# Minibinder substitutions against Ferrimonas MinC

The target is the probable septum site-determining protein MinC from Ferrimonas.

Target sequence: MQQYGIEFTSSSFTLSVLKISGDDLSSIEQALINHTQKAPSLFENMSLVLDVSALSNQVALADVVALAKHHKLRPMGVRHAQAEHKIQAQALALPQLNSPKANASTGAATKVVHRSVRSGQQIYAQGGDLVILGSVSNGAEVIADGSIHILGTLRGRAIAGAQGQTDASVLVKDQQAEMISIGGYFWLSDAINQEYWQQSLLITQKEGQLQFQSISI

Starting binder sequence: GRIRASLREDGRLYEFTYERNPDGTFNLVELRVDGELDLPYGVFRQRDEERNTQRILVLVEGLYFLAEFDLSSDDPAKPQFRLRKYDFR

All structures and changes in binding described here are computed predictions, not measurements.

## Strand 4, strand 3 and the loops

Step 1 changes the binder's leucine 39 to isoleucine and glutamate 61 to proline. Both lie in loops and have no lasting contact with the target. The variant underperforms in silico, and no reliable pose emerges. Proline may strain its loop, but the two substitutions cannot be told apart here.

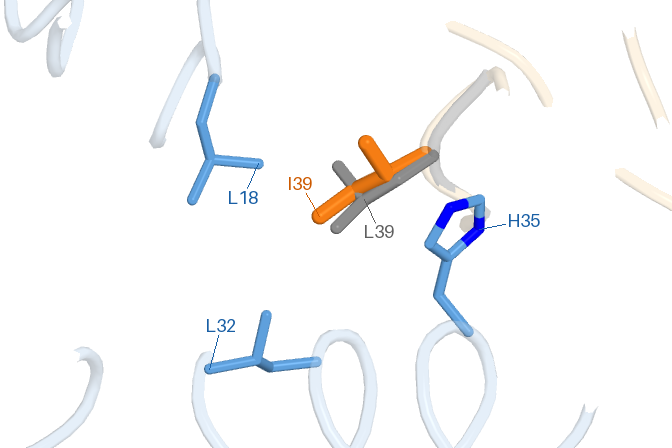
Leucine 39 to isoleucine, overlaid on the parent pose near target Leu18, Leu32 and His35, with the old side chain gray, the new one orange and target residues blue. Here and below, any dashes link polar atoms that lie close in one sampled model; the description keeps to bonds found in a majority of the models.

Step 2 changes tyrosine 41 to alanine in strand 4, where the ring has no consistent target partner. The predicted gain is large, and the variant becomes the parent sequence. The binder repositions, though Ala41 also stays out of steady contact. Removing the bulky ring may let the strand settle more comfortably against the target.

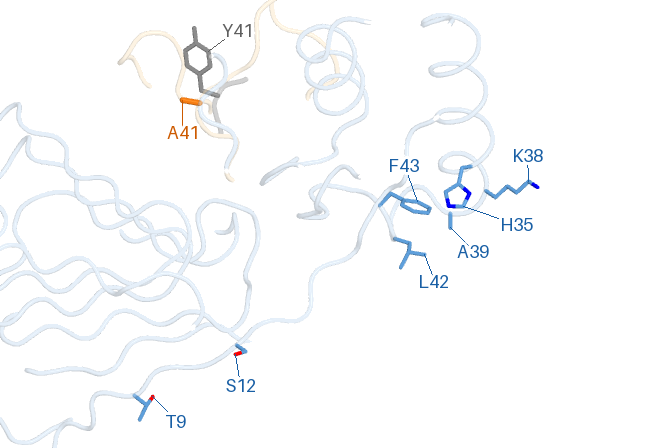
Tyrosine 41 to alanine, with target residues including His35, Lys38, Leu42 and Phe43.

Step 3 changes phenylalanine 26 to tryptophan and asparagine 27 to threonine, two strand 3 residues without stable target contacts. The variant scores above the parent sequence, and both substitutions are carried forward. The pose moves, but neither new residue engages the target, so contacts leave the result unexplained. Threonine's preference for β-strands might contribute.

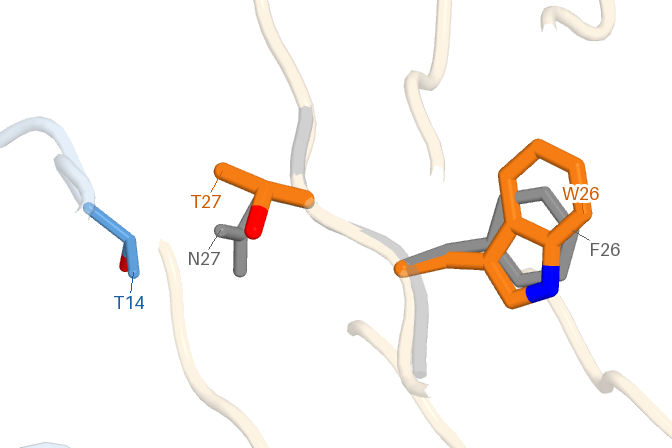
Phenylalanine 26 to tryptophan and asparagine 27 to threonine near target Thr14, with the old binder overlaid on the new pose.

## Binder positions around the target's Phe186

Step 4 changes phenylalanine 44 to serine and arginine 45 to histidine, both in strand 4. Phe44 rests against the target's Ile159, Ser181 and Phe186. Arg45 forms backbone-to-backbone hydrogen bonds with target Gly184 and Phe186 and lies along Gly184 and Tyr185. The modelled interaction gets much weaker, and the binder cannot be placed with confidence. Serine probably leaves the nonpolar patch uncovered, although histidine's shorter reach may also matter.

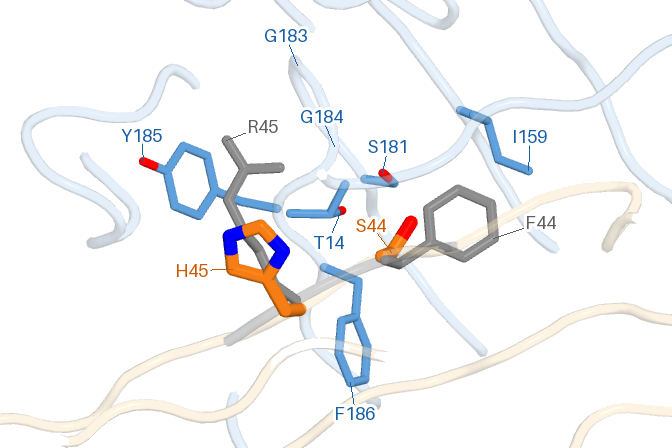
Phenylalanine 44 to serine and arginine 45 to histidine, overlaid on the parent pose beside target Ile159, Ser181, Gly184, Tyr185 and Phe186.

Step 5 changes proline 40 to glutamate, at a loop position free of steady contacts, and phenylalanine 44 to leucine, replacing the ring that covers target Ile159, Ser181 and Phe186. The predicted effect is negative. In a shifted pose, Leu44 meets the target's Met179, Gly184 and Phe186, while binder Leu57 loses target Met179. Leucine keeps the hydrophobic character but seems too small to span the same surface. Glu40 finds no partner and may share in the loss.

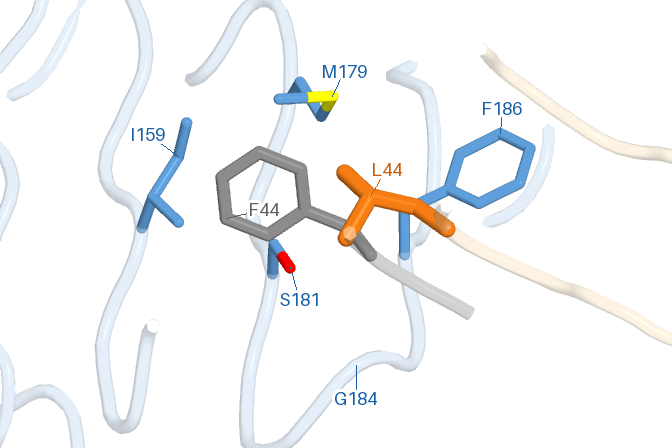
Phenylalanine 44 to leucine, with target Ile159, Met179, Ser181, Gly184 and Phe186.

Step 6 changes phenylalanine 44 to valine and leucine 57 to arginine. Leu57, in strand 5, lies against target Met179 and Phe186, next to the patch under Phe44. This pair scores far below the parent sequence and yields no dependable pose. Shrinking one hydrophobic side chain while charging its neighbour plausibly undoes the nonpolar packing.

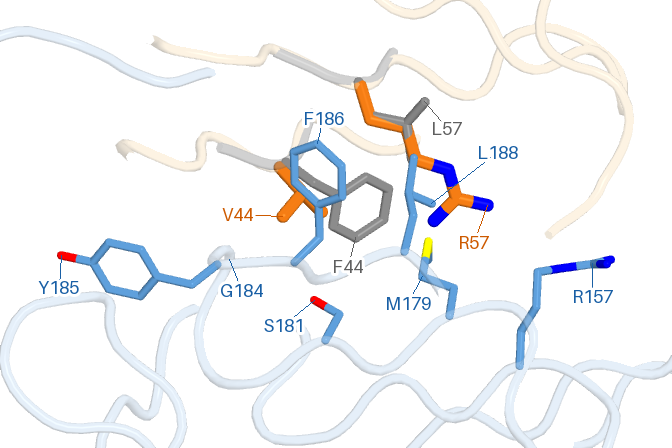
Phenylalanine 44 to valine and leucine 57 to arginine, overlaid on the parent pose near target Arg157, Met179, Ser181 and Phe186.

Step 7 changes proline 40 to valine and phenylalanine 44 to glutamine, again pairing the noncontacting loop residue with the ring on target Ile159, Ser181 and Phe186. A large predicted loss follows. Val40 makes no steady contact, and Gln44 only grazes target Gly184 and Phe186. As the pose moves, binder Arg45 loses its packing on target Tyr185 and its backbone hydrogen bond with Phe186, and binder Arg47 loses its bond to target Gln209. This suggests that hydrophobic packing at position 44 helps hold the adjoining backbone in place, though the loop substitution could contribute.

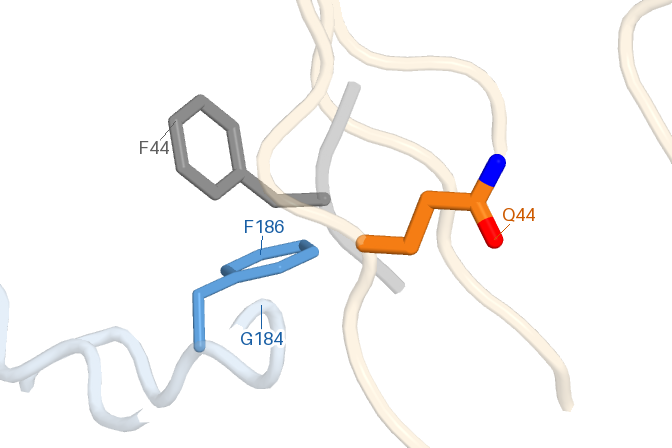
Phenylalanine 44 to glutamine beside target Gly184 and Phe186, with the old binder overlaid on the new pose.

Step 8 changes alanine 41 to methionine and leucine 66 to phenylalanine. Ala41 has no regular target partner, whereas Leu66, in strand 6, touches target Phe186. The variant underperforms by a wide margin in silico, and its placement is uncertain. Both side chains grow, so crowding at either site is plausible. At position 41, that would agree with the earlier preference for alanine over tyrosine.

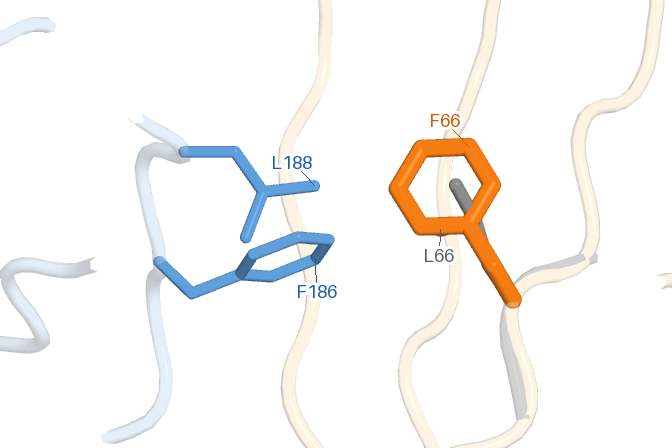
Leucine 66 to phenylalanine, overlaid on the parent pose next to target Phe186 and Leu188.

## The Glu141 contact and outlying positions

Step 9 changes asparagine 21 to phenylalanine and tyrosine 64 to glutamine. Asn21, in strand 2, makes no steady target contact, while Tyr64, in strand 6, hydrogen-bonds to target Glu141. The predicted effect is strongly negative, with no trustworthy pose. Glutamine can donate a hydrogen bond but may lack the reach and rigidity of tyrosine. The effect of Phe21 is not isolated.

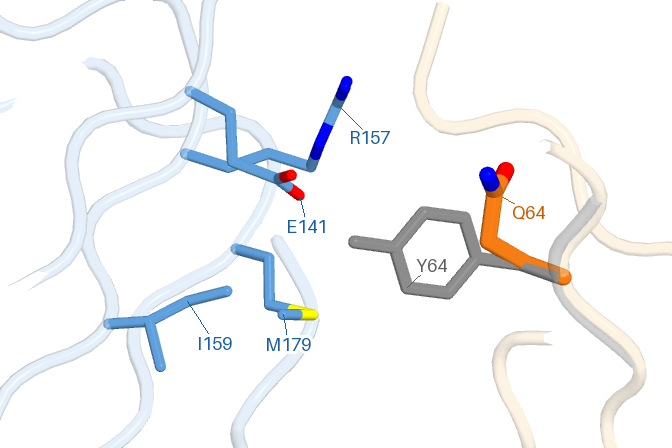
Tyrosine 64 to glutamine, overlaid on the parent pose with target Glu141, Arg157, Ile159 and Met179.

Step 10 changes proline 22 to leucine in a loop away from the target. The modelled interaction gets weaker. The pose shifts and Leu22 remains out of contact, so the interface offers no direct explanation. Proline may help fix the shape of this loop.

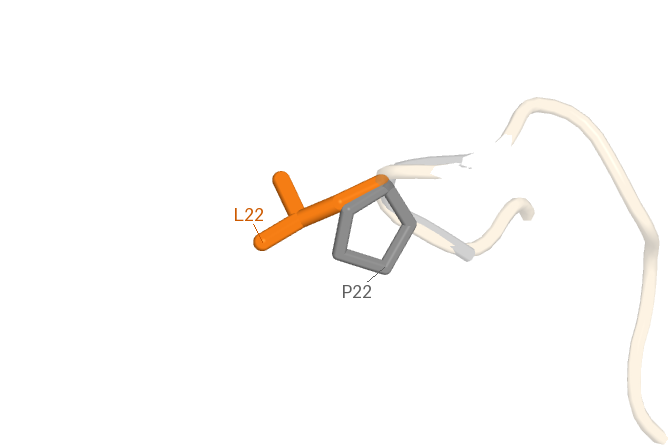
Proline 22 to leucine, with the old binder overlaid on the new pose and no target residue close enough to draw.

## Arginines of strands 4 and 5

Step 11 changes arginine 55 to tyrosine in strand 5. Arg55 lies against target Phe186 and forms a salt bridge with target Asp190. The substitution scores well below the parent sequence. Tyr55 still contacts Phe186 but cannot form the salt bridge. In the altered pose, binder Arg45 and Gln46 gain hydrogen bonds to the backbone of target Gly183 and Phe186, respectively. These evidently do not compensate, perhaps because a long, flexible, positive side chain suits this site better than a rigid ring.

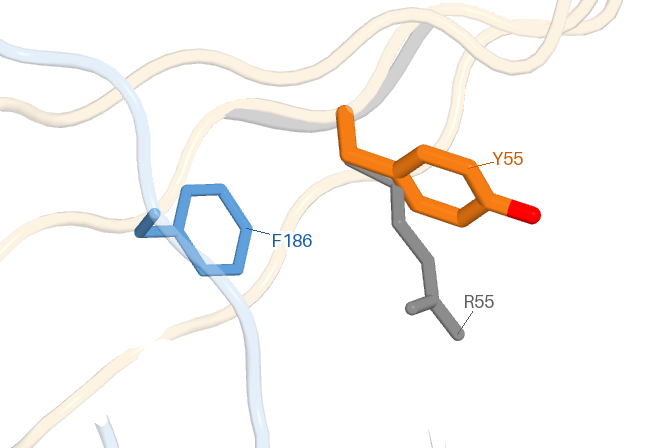
Arginine 55 to tyrosine beside target Phe186, with the old binder overlaid on the new pose.

Step 12 changes arginine 45 to tyrosine and leucine 66 to valine. Arg45 pairs through its backbone with target Gly184 and Phe186 and lies along Tyr185, while Leu66 touches Phe186. The predicted loss is large, and no convincing pose is found. Tyrosine could in principle keep the backbone pairing, so its ring may fit poorly here, or valine may be too short to reach Phe186.

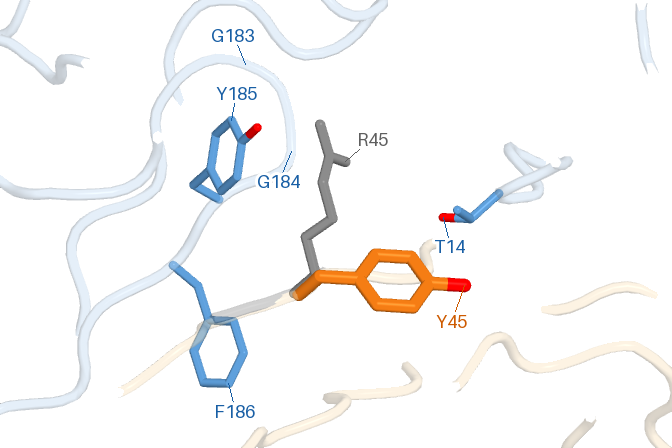
Arginine 45 to tyrosine, overlaid on the parent pose with target Gly183, Gly184, Tyr185 and Phe186.

Step 13 changes leucine 39 to isoleucine and arginine 47 to tyrosine. Leu39 has no persistent contact, and the backbone of Arg47, in strand 4, hydrogen-bonds to target Gln209. The variant scores below the parent sequence. With the binder displaced, Tyr47 merely brushes Gln209, and Ile39 has no steady partner. The lost bond may matter, but Ile39 was also present in the predicted loss of step 1 and could be responsible.

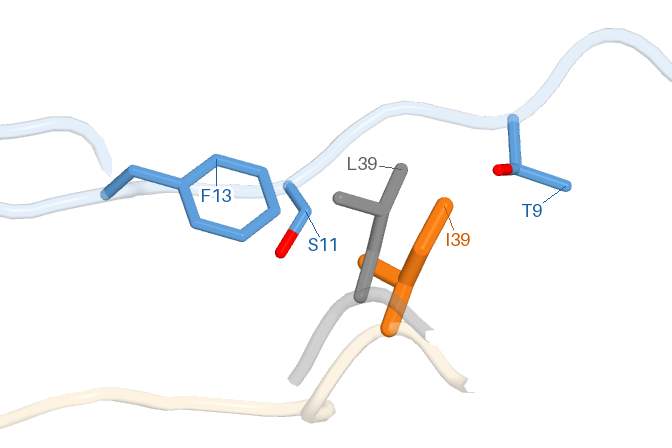
Leucine 39 to isoleucine, with target Thr9, Ser11 and Phe13.

## Binder positions near the target's Glu141 and Phe186

Step 14 changes glutamine 46 to leucine and tyrosine 64 to lysine. Gln46, in strand 4, sits against target Phe186 and Trp187, and Tyr64 hydrogen-bonds to target Glu141. The modelled interaction weakens sharply, leaving the pose unresolved. Leucine gives up a polar group beside the target backbone, and lysine removes the ring facing Glu141. Either could account for the result.

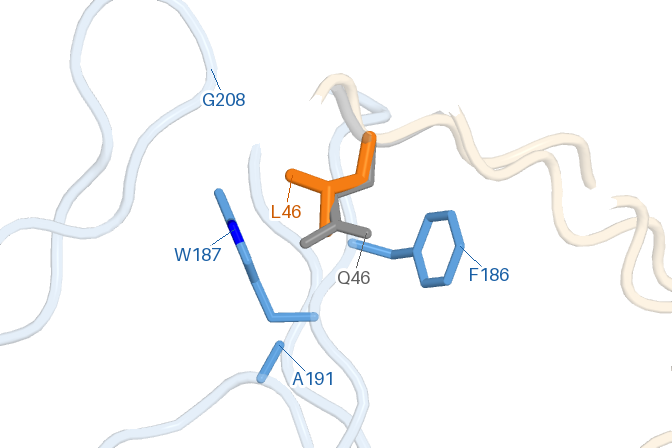
Glutamine 46 to leucine, overlaid on the parent pose near target Phe186, Trp187, Ala191 and Gly208.

Step 15 changes leucine 59 to asparagine in strand 5 and leucine 63 to lysine in strand 6. Neither leucine contacts the target consistently. The variant outperforms the parent sequence in silico and replaces it. Asn59 lightly touches target Glu141, while Lys63 has no steady partner. The pose adjusts so that binder Arg45 and Gln46 hydrogen-bond to the backbone of target Gly183 and Phe186, and binder Arg47 releases target Gln209. The same new bonds accompanied a predicted loss in step 11, so they are unlikely to be the whole explanation. Polar residues may simply suit this edge of the interface better.

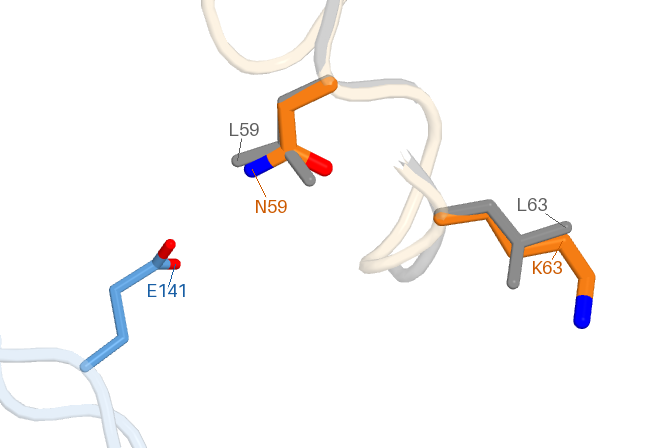
Leucine 59 to asparagine and leucine 63 to lysine near target Glu141, with the old binder overlaid on the new pose.

Step 16 changes tyrosine 64 to lysine alone, replacing the hydrogen-bond partner of target Glu141. The result is a large predicted loss. Despite its complementary charge, Lys64 makes only marginal contact with Glu141. The binder shifts, and its Phe88 gains target Leu188, but Arg45 and Gln46 lose their recently acquired hydrogen bonds, and Arg45 no longer packs against target Gly184. Tyrosine's rigid ring probably positions a donor in a way that neither lysine nor glutamine can.

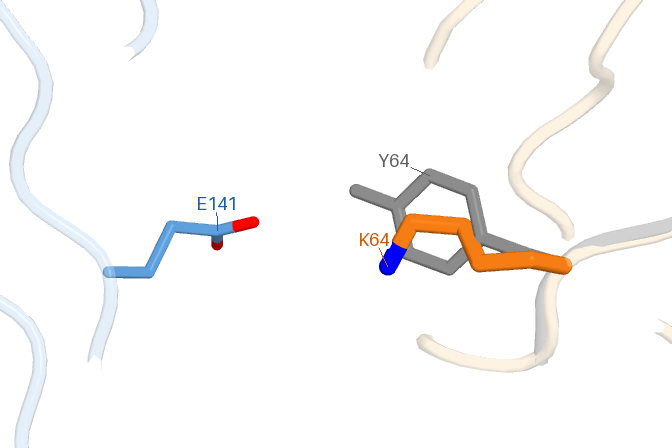
Tyrosine 64 to lysine beside target Glu141, with the old binder overlaid on the new pose.

## The interface as a whole

The best design comes from step 15. It scores far above the starting binder and has a confidently predicted interface. It carries tyrosine 41 to alanine, phenylalanine 26 to tryptophan, asparagine 27 to threonine, leucine 59 to asparagine and leucine 63 to lysine.

Final binder sequence: GRIRASLREDGRLYEFTYERNPDGTWTLVELRVDGELDLPAGVFRQRDEERNTQRILVNVEGKYFLAEFDLSSDDPAKPQFRLRKYDFR

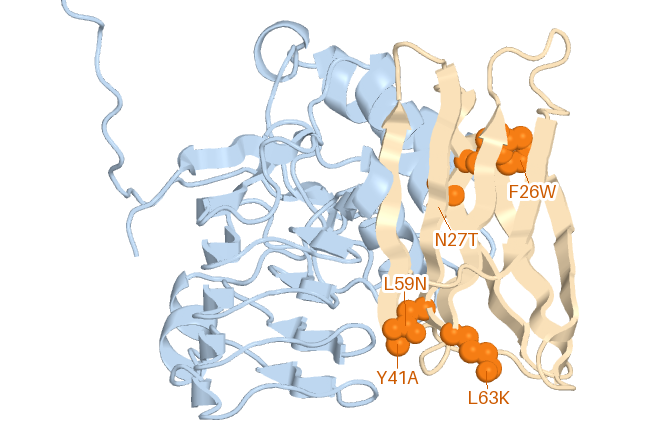
The final complex, with the target pale blue, the binder pale orange and side chains that differ from the start shown as orange spheres.

The predictions favor a binder that pairs a strand with the target backbone at Gly184 and Phe186 and covers the neighbouring hydrophobic surface. Binder Arg45 supplies the pairing, with its long side chain against target Tyr185, and Gln46 adds a polar link to the target backbone. A large aromatic residue at binder position 44 spans target Ile159, Met179, Ser181 and Phe186, supported by nonpolar Leu57. Arginine is preferred to tyrosine at position 55, beside target Phe186, and tyrosine to lysine at position 64, facing target Glu141. Binder Tyr86 contacts target Leu188, and binder Phe88 contacts target Arg157, Glu178 and Met179, but neither was varied.

The predicted gains all arise at binder positions that had no steady target contact, most clearly from a small residue at 41 and also from the polar pair at 59 and 63. Such positions are not freely changeable, as Pro22 shows. The predictions argue against replacing Arg55 with a ring or trading Tyr64 for a flexible charge. They also disfavor smaller or polar residues at 44, a charge at 57, rings at 45 and resizing Leu66, although that evidence comes only from paired substitutions.